A binder for this site on bacterial tyrosyl-tRNA synthetase faces a mixed surface: a patch of aliphatic and aromatic side chains bordered by lysines, aspartates and exposed loop backbone. Covering the greasy part means also accommodating polar groups that would otherwise interact with water.

The target sequence is: MRKTIPFLFLLLLSLSAMAQKHCISGYVMDAAIEASNILFGKSTKEGLEKLDEATFLDIFDGVPQEHITRTDLEAGIPIVDFMAVNTQIFPSKGEARKMTQANGVSVNKEKVTLDKMMTPEDLIDGKYILMQKGKKNYYLVVVE

The starting design is a 63-residue, three-helix minibinder: DEPEAIQEMLRRFRRAVRRGDPQEARNVKIDIIFEAIGRGLSPEEIRQLLMEFERIVEEELSS

Modelled complex:
Amino acid sequence: MRKTIPFLFLLLLSLSAMAQKHCISGYVMDAAIEASNILFGKSTKEGLEKLDEATFLDIFDGVPQEHITRTDLEAGIPIVDFMAVNTQIFPSKGEARKMTQANGVSVNKEKVTLDKMMTPEDLIDGKYILMQKGKKNYYLVVVE
Amino acid sequence: DEPEAIQEMLRRFRRAVRRGDPQEARNVKIDIIFEAIGRGLSPEEIRQLLMEFERIVEEELSS
């Protein structure tokens, strides 16, 4: 039976909408620009968690990694200790404190203050925390 | 949040690849991916963006 033409037409329309939104570089970039009013930092963790692990690691290929234990994280770690003691993101607590006070530290793309406690609530996929100092210095913390 | 911001980021990415600056290329790629996530692009759309970055790298390295 040839009654599938309406279905194929609807399928092509949905693929066209995806292509308009997704794969032609102008349309993909325009869609990203138009959605820019969405709060950026709050949806970042949720968006990363929707990706499979291979895709997640591909995004951060070449980013420096630090490693901590889940046990230490479960106890709660003050942000300055996390960055300068549990990891080597900063060479000293003094430098970590200064950068944090200057609004130069982000956890999962959200700026943090000196009172931040790192806990398992900060985990992406139960395994990762994305740290950033300044605009361009990313660190992927792997929690084992 | 200008309509042209992402297009400028793609131009930065292409230039960084052309110059052989892998750190800048990586940073710009990450910035674009986070912009896409913040705009609500799906996992499949994110994977397509990653493929687009690889296509750009191939184009620039073949010239």
């Amino acid at each position: 039976m040839r009654k599938t033409i309406p279905f194929l037409f609807l399928l092509l329309l949905s693929l066209s909408a995806m292509a308009q939104k997704h794969c032609i570089s102008g349309y993909v970039m325009d869609a990203a620009i138009e959605a820019s009013n969405i709060l950026f930092g709050k949806s970042t963790k949720e968006g990363l968690e929707k990706l499979d692990e291979a895709t997640f690691l591909d995004i951060f290929d070449g980013v420096p990694q630090e490693h901590i234990t889940r046990t230490d994280l479960e106890a709660g770690i003050p942000i300055v200790d996390f960055m300068a003691v549990n990891t080597q993101i900063f060479p000293s607590k003094g430098e970590a404190r200064k950068m944090t006070q200057a609004n130069g530290v982000s956890v999962n793309k959200e700026k943090v203050t000196l009172d931040k406690m790192m806990t398992p609530e900060d985990l992406i996929d139960g395994k990762y925390i994305l740290m950033q100092k300044g605009k361009k210095n990313y660190y992927l913390v792997v929690v084992e | 949040d200008e309509p042209e911001a992402i297009q400028e980021m793609l131009r930065r990415f292409r230039r960084a690849v052309r110059r052989g600056d892998p750190q800048e290329a990586r940073n710009v790629k990450i910035d674009i991916i986070f912009e896409a996530i913040g705009r609500g692009l799906s996992p499949e759309e994110i994977r397509q963006l990653l493929m687009e970055f690889e296509r750009i790298v191939e184009e620039e390295l073949s010239s």

All structures and changes in binding described here are computed predictions, with nothing measured at the bench.

The binder's second helix lies across the target's Leu48, Phe60 and Tyr138, while its third helix meets the target's Leu51, Thr55 and Ile59. Each round mutates the working design, meaning the best binder so far, and mutations carry forward only when the variant ranks higher.

Round 1 puts lysine in place of Ala5, asparagine in place of Asp31, glycine in place of Phe34 and arginine in place of Leu49. Asp31 hydrogen-bonds to the target's Tyr138, and Phe34 nestles among target side chains including Leu48, Phe60 and Leu130; the other two make no lasting contact. Predicted affinity decreases sharply, and no reliable binding pose emerges. Glycine probably leaves the hydrophobic patch uncovered, though the four effects cannot be separated.

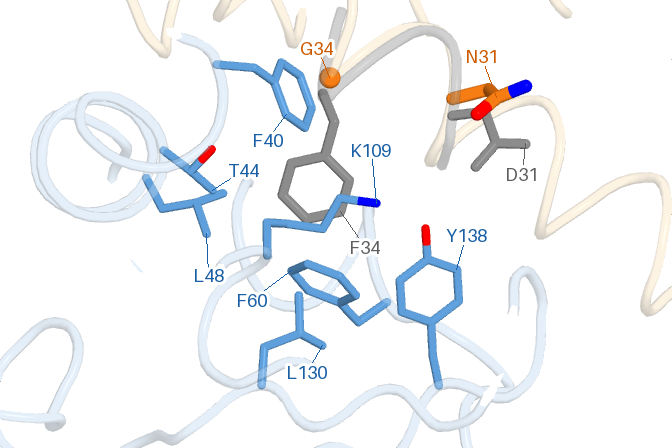
Glycine in place of Phe34 and asparagine in place of Asp31, overlaid on the earlier pose, with old side chains gray, new ones orange and target residues, including Phe60 and Tyr138, blue. Here and below, any dashes link polar atoms that lie close in one sampled model; the text counts only contacts that most of the models share.

Round 2 tries leucine in place of Gly38, alanine in place of Arg39, arginine in place of Pro43 and tyrosine in place of Leu50. Gly38 grazes the target's Phe40, Arg39 has no stable partner, Pro43 rests on target Lys50 and Leu51, and Leu50 meets target Ile59. The variant ranks far lower and cannot be placed with confidence. Arginine beside a target lysine, or crowding by the larger side chains, could be responsible.

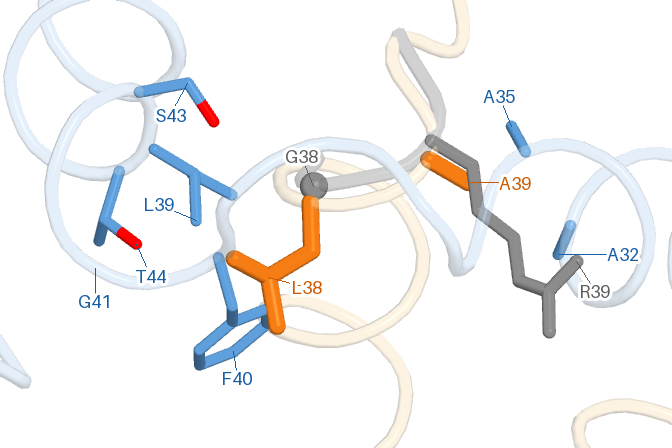
Alanine in place of Arg39 and leucine in place of Gly38, overlaid near target Phe40 and Ser43.

Round 3 has leucine in place of Glu45, a third-helix residue with no persistent target contact. The mutation is predicted to be harmful. The pose shifts, but leucine finds no partner either, so the contacts leave the loss unexplained.

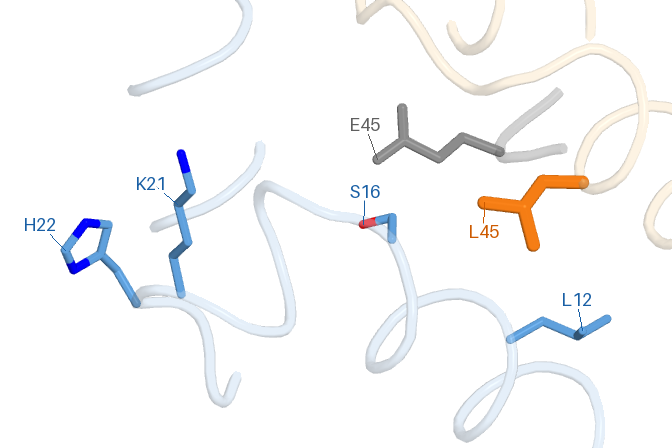
Leucine in place of Glu45, with target Leu12, Ser16, Lys21 and His22.

Round 4 combines isoleucine in place of Ala5, arginine in place of Asn27, tryptophan in place of Phe34 and glutamate in place of Leu50. Ala5 is outside the interface, Asn27 brushes target Lys136 and Tyr138, Phe34 covers the hydrophobic patch, and Leu50 touches target Ile59. Together these are expected to reduce affinity greatly, and the pose becomes uncertain. Tryptophan may be too bulky, and a carboxylate is a poor partner for isoleucine.

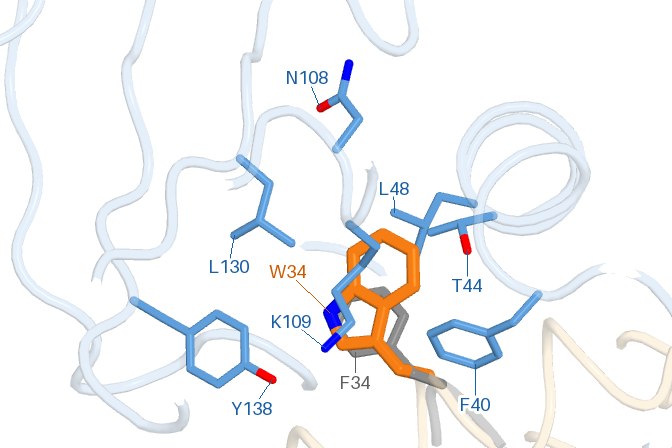
Tryptophan in place of Phe34, overlaid near target Leu48, Leu130 and Tyr138.

Round 5 brings phenylalanine in place of Leu10, tryptophan in place of Phe34, glutamine in place of Glu35 and proline in place of Leu50. Only Phe34 and Leu50 steadily touch the target, at the patch and Ile59 respectively. This combination ranks much worse, without a dependable pose. Besides the bulk of tryptophan, proline could disrupt the third helix because it lacks a backbone hydrogen-bond donor.

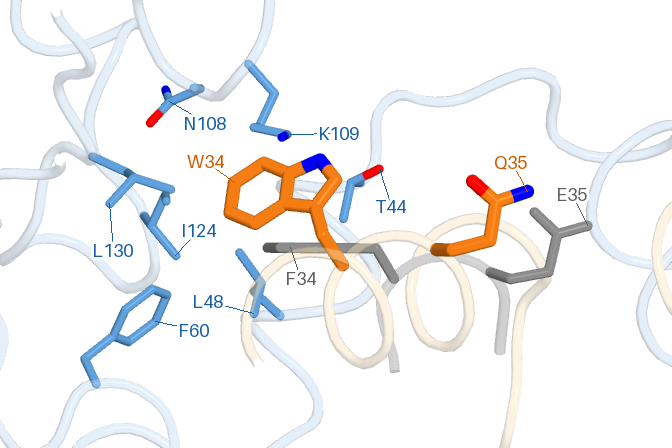
Tryptophan in place of Phe34 and glutamine in place of Glu35, with target Leu48, Phe60 and Lys109.

Round 6 puts leucine in place of Phe34, whose ring contacts target Phe40, Thr44, Leu48, Phe60, Lys109, Leu130 and Tyr138. Predicted affinity increases, and Leu34 enters the working design. Leucine keeps those partners except Phe40 and Thr44. As the pose shifts, binder Asp31 settles against target Tyr138, binder Glu35 meets target Phe40, and binder Gly38 forms a backbone hydrogen bond to target Ser43. A smaller side chain that is still hydrophobic seems to let the helix seat better.

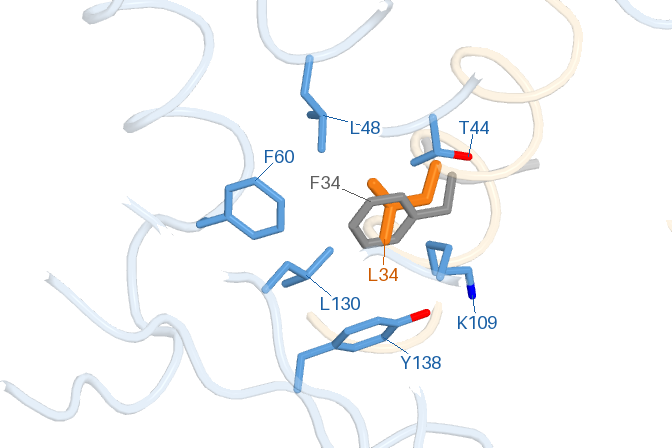
Leucine in place of Phe34, with the old binder overlaid on the new pose near target Leu48, Phe60 and Tyr138.

Round 7 tests lysine in place of Ile30, which lies against the target's Phe60 and Tyr138. The change is predicted to be very harmful, leaving no trustworthy pose. The likely cost is burying a charge where a branched hydrocarbon covered aromatic rings.

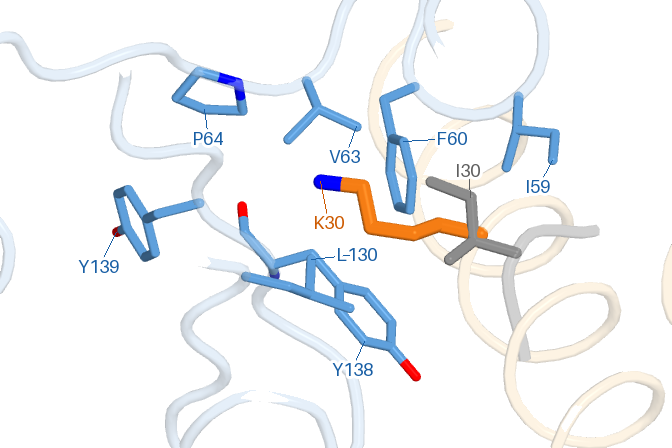
Lysine in place of Ile30, overlaid near target Phe60 and Tyr138.

Round 8 introduces isoleucine in place of Ala5, valine in place of Asn27, glycine in place of Glu45 and isoleucine in place of Phe53. Asn27 now touches target Lys136 and hydrogen-bonds to its backbone, Glu45 skims target Phe7, and the others have no regular contact. The variant ranks higher, and all four mutations carry forward. Val27, the only one touching the target, leans on its Lys136. In the shifted pose, binder Lys29 gains a salt bridge and a backbone hydrogen bond with target Asp58, while the recent contacts of binder Glu35 and Gly38 disappear. That exchange may explain the gain, but no single mutation can be credited.

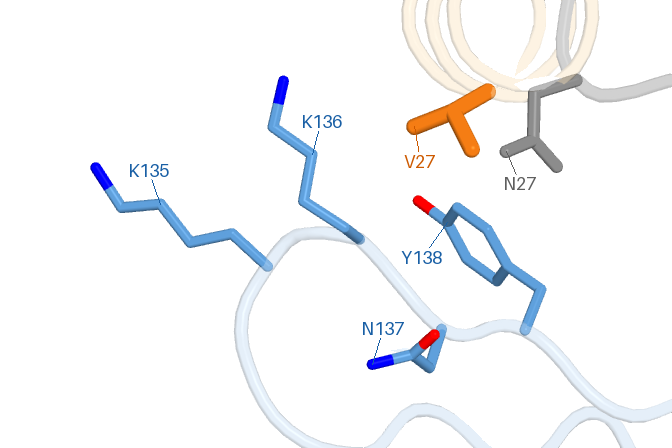
Valine in place of Asn27, beside target Lys135, Lys136, Asn137 and Tyr138.

Round 9 places leucine in place of Lys29, which makes those bonds to target Asp58 and also rests on target Ile59. Predicted affinity falls steeply, and the binder has no settled placement. Leucine offers hydrocarbon but no charged amino group, suggesting that the polar interactions matter here.

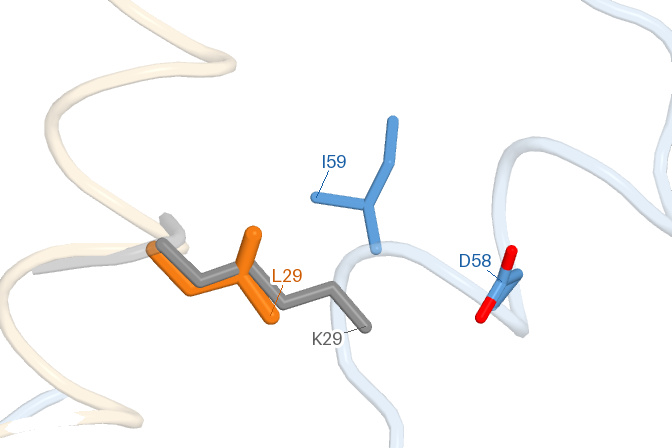
Leucine in place of Lys29, overlaid near target Asp58 and Ile59.

Round 10 uses methionine in place of Asp1, tyrosine in place of Lys29, tryptophan in place of Leu34 and asparagine in place of Gly38. Lys29 pairs with target Asp58, Leu34 contacts target Leu48, Lys109 and Tyr138, and the others are unengaged. The design ranks far worse, with its pose unresolved. Losing the salt bridge and overfilling the patch are both plausible causes.

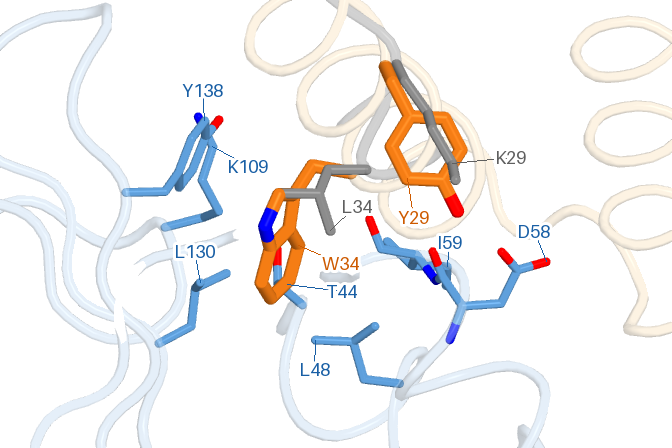
Tryptophan in place of Leu34 and tyrosine in place of Lys29, overlaid near target Leu48, Asp58 and Tyr138.

Round 11 has leucine in place of Arg39, leucine in place of Glu52, methionine in place of Ile53 and alanine in place of Ser62. None of the old residues consistently touches the target. The set is expected to reduce affinity. The binder moves, with its Leu39 grazing target Met29, Ile33 and Ser36 and its Leu52 meeting target Leu15. Extra exposed hydrocarbon may encourage a competing, less favorable arrangement.

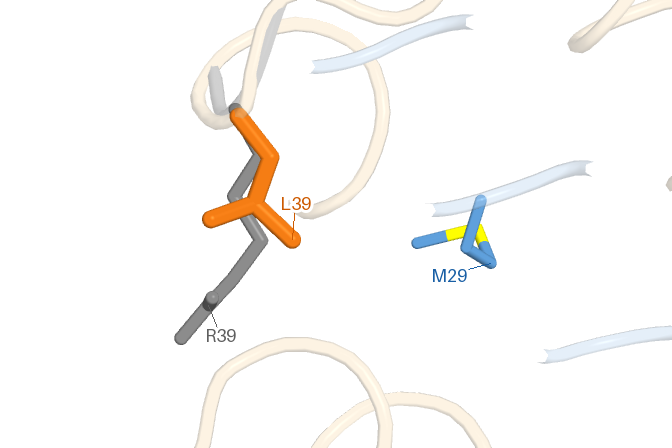
Leucine in place of Arg39, with the old binder overlaid on the new pose near target Met29.

Round 12 tries aspartate in place of Glu24, histidine in place of Lys29, isoleucine in place of Pro43 and isoleucine in place of Leu50. Glu24 and Lys29 form salt bridges with target Lys136 and Asp58 respectively; Pro43 touches target Lys50 and Leu51, and Leu50 target Ile59. A large decrease in predicted affinity follows, with no convincing pose. Histidine, shorter and mostly neutral, probably cannot stand in for lysine, although the other mutations may contribute.

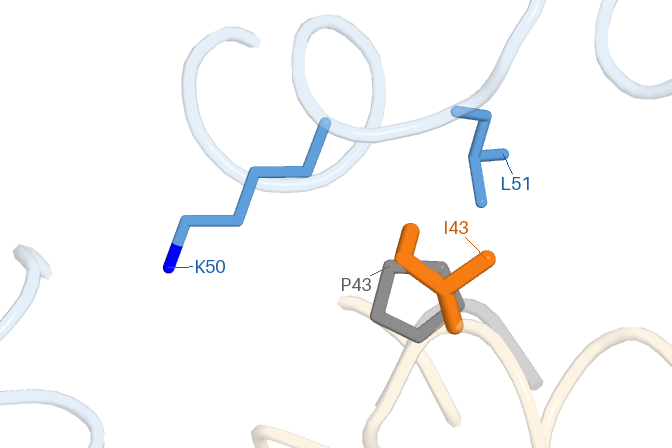
Isoleucine in place of Pro43, overlaid near target Lys50 and Leu51.

Round 13 combines asparagine in place of Arg12, asparagine in place of Asp31, arginine in place of Leu34 and alanine in place of Arg39. Arg12 sits near the like-charged target Lys136, Asp31 bonds to target Tyr138, Leu34 occupies the patch, and Arg39 is free. The variant ranks much lower and lacks a reliable pose. Any relief of repulsion is perhaps outweighed by putting arginine on a hydrophobic surface beside target Lys109.

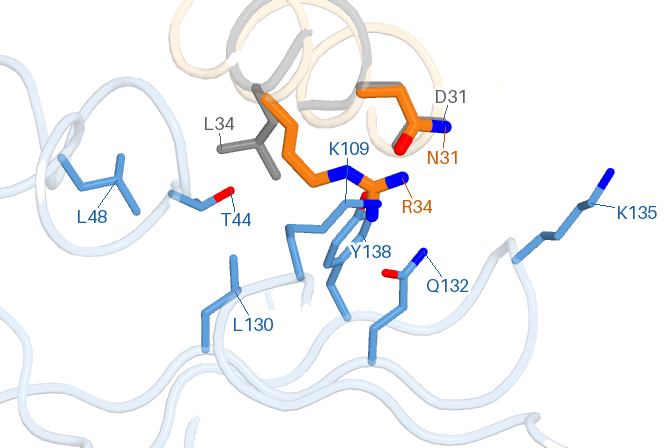
Arginine in place of Leu34 and asparagine in place of Asp31, overlaid near target Leu48, Lys109 and Tyr138.

Round 14 tests aspartate in place of Gln48, a third-helix residue outside the interface. It is predicted to be harmless, ranking about level, and is not carried forward. Aspartate also makes no lasting contact, which probably explains the indifference.

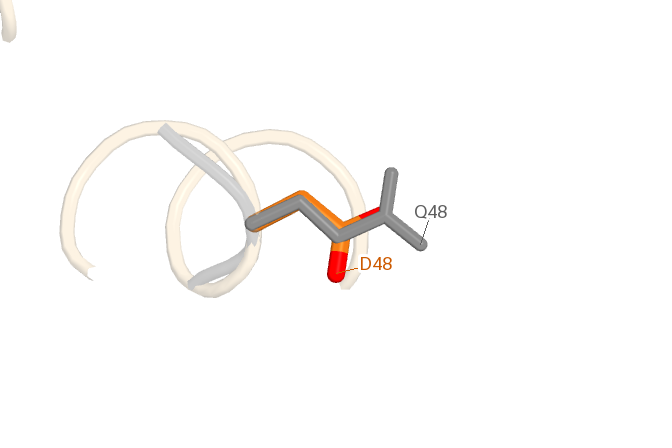
Aspartate in place of Gln48, with no target residue near enough to draw.

Round 15 puts phenylalanine in place of Lys29, the partner of target Asp58 and Ile59. This is expected to reduce affinity severely, and no clear pose remains. As with leucine, a nonpolar side chain apparently cannot make up for the lost charge pair and hydrogen bond.

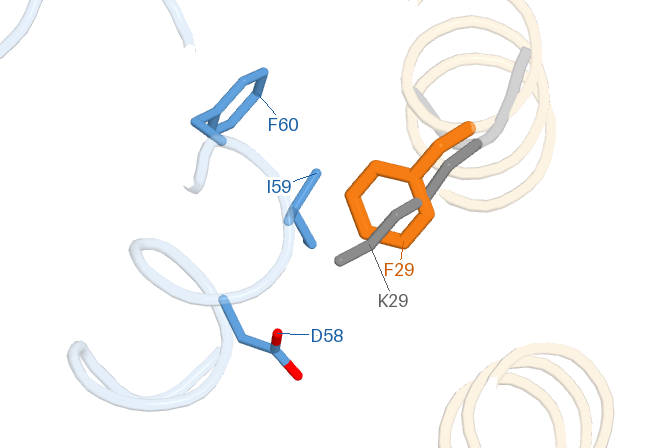
Phenylalanine in place of Lys29, overlaid near target Asp58, Ile59 and Phe60.

Round 16 brings threonine in place of Pro22, histidine in place of Gln23, glutamine in place of Arg39 and arginine in place of Glu54. None of the old residues has a steady target partner. The combination is predicted to be helpful and becomes the working design. His23 hydrogen-bonds to the backbone of target Lys136, and Arg54 forms a salt bridge with target Asp58, while Thr22 and Gln39 stay unengaged. The new polar contacts are the likeliest explanation, though neither is tested alone.

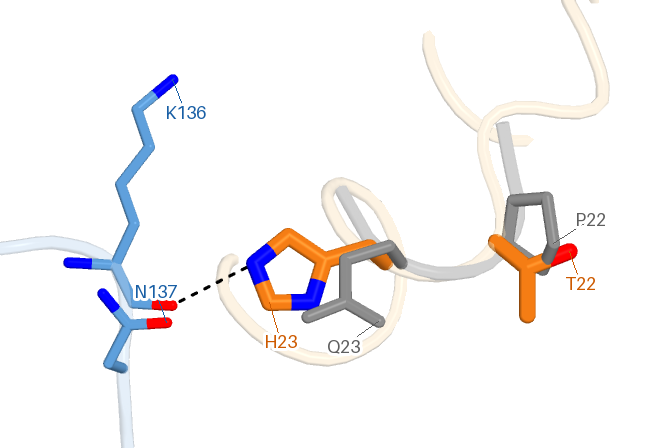
Histidine in place of Gln23 and threonine in place of Pro22, near target Lys136 and Asn137.

Round 17 introduces lysine in place of Arg26, tryptophan in place of Val27, valine in place of Lys29 and tyrosine in place of Arg47. Arg26 hydrogen-bonds to the backbone of target Asp61 and Gly62, while the others engage target Lys136, Asp58 and Thr55 respectively. The variant ranks far lower, with no credible pose. Losing Lys29 could suffice, given the earlier single mutations, and lysine at 26 may not reproduce arginine's spread of hydrogen bonds.

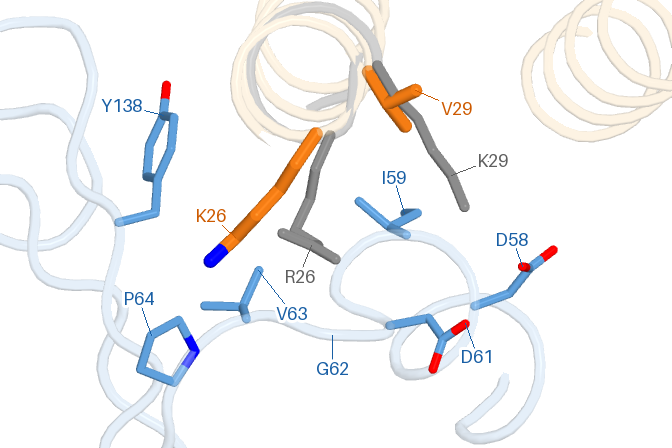
Lysine in place of Arg26 and valine in place of Lys29, overlaid near target Asp58, Asp61 and Gly62.

The best design overall comes from round 16. It ranks far higher than the start and has a confidently predicted interface. It carries Leu34 from round 6; Ile5, Val27, Gly45 and Ile53 from round 8; and Thr22, His23, Gln39 and Arg54 from round 16.

Its sequence is: DEPEIIQEMLRRFRRAVRRGDTHEARVVKIDIILEAIGQGLSPEGIRQLLMEIRRIVEEELSS

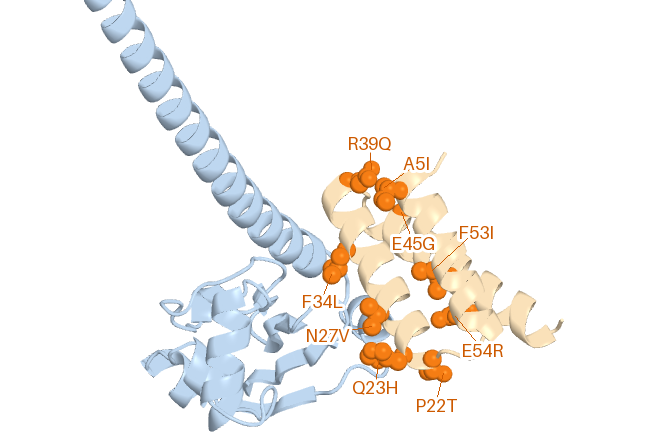
The whole final complex, with the target pale blue, the binder pale orange and side chains that differ from the start as orange spheres.

For this target, the predictions favor a hydrophobic center built from medium-sized aliphatic side chains. Binder Ile30 covers target Phe60 and Tyr138, and at position 34 leucine is preferred to phenylalanine against target Leu48, Lys109 and Tyr138. Binder Ile33, Ile37, Pro43, Ile46, Arg47 and Leu50 extend the packing over target Leu48, Leu51, Thr55 and Ile59, although none is mutated alone.

Around that center, the predictions favor positive charges and hydrogen-bonding side chains. Binder Lys29 facing target Asp58 has the strongest support, and binder Arg54 joins the same aspartate. Binder Arg26 and His23 bond to the target's loop backbone, Val27 rests on target Lys136, and Asp31 bonds to target Tyr138, though their individual value is less certain.

The clearest things to avoid are lysine at binder position 30 and nonpolar replacements for Lys29. Grouped mutations also argue, less firmly, against glycine, tryptophan or arginine at 34 and against replacing Leu50. Added leucines outside the interface rank worse too, even when they make new contacts.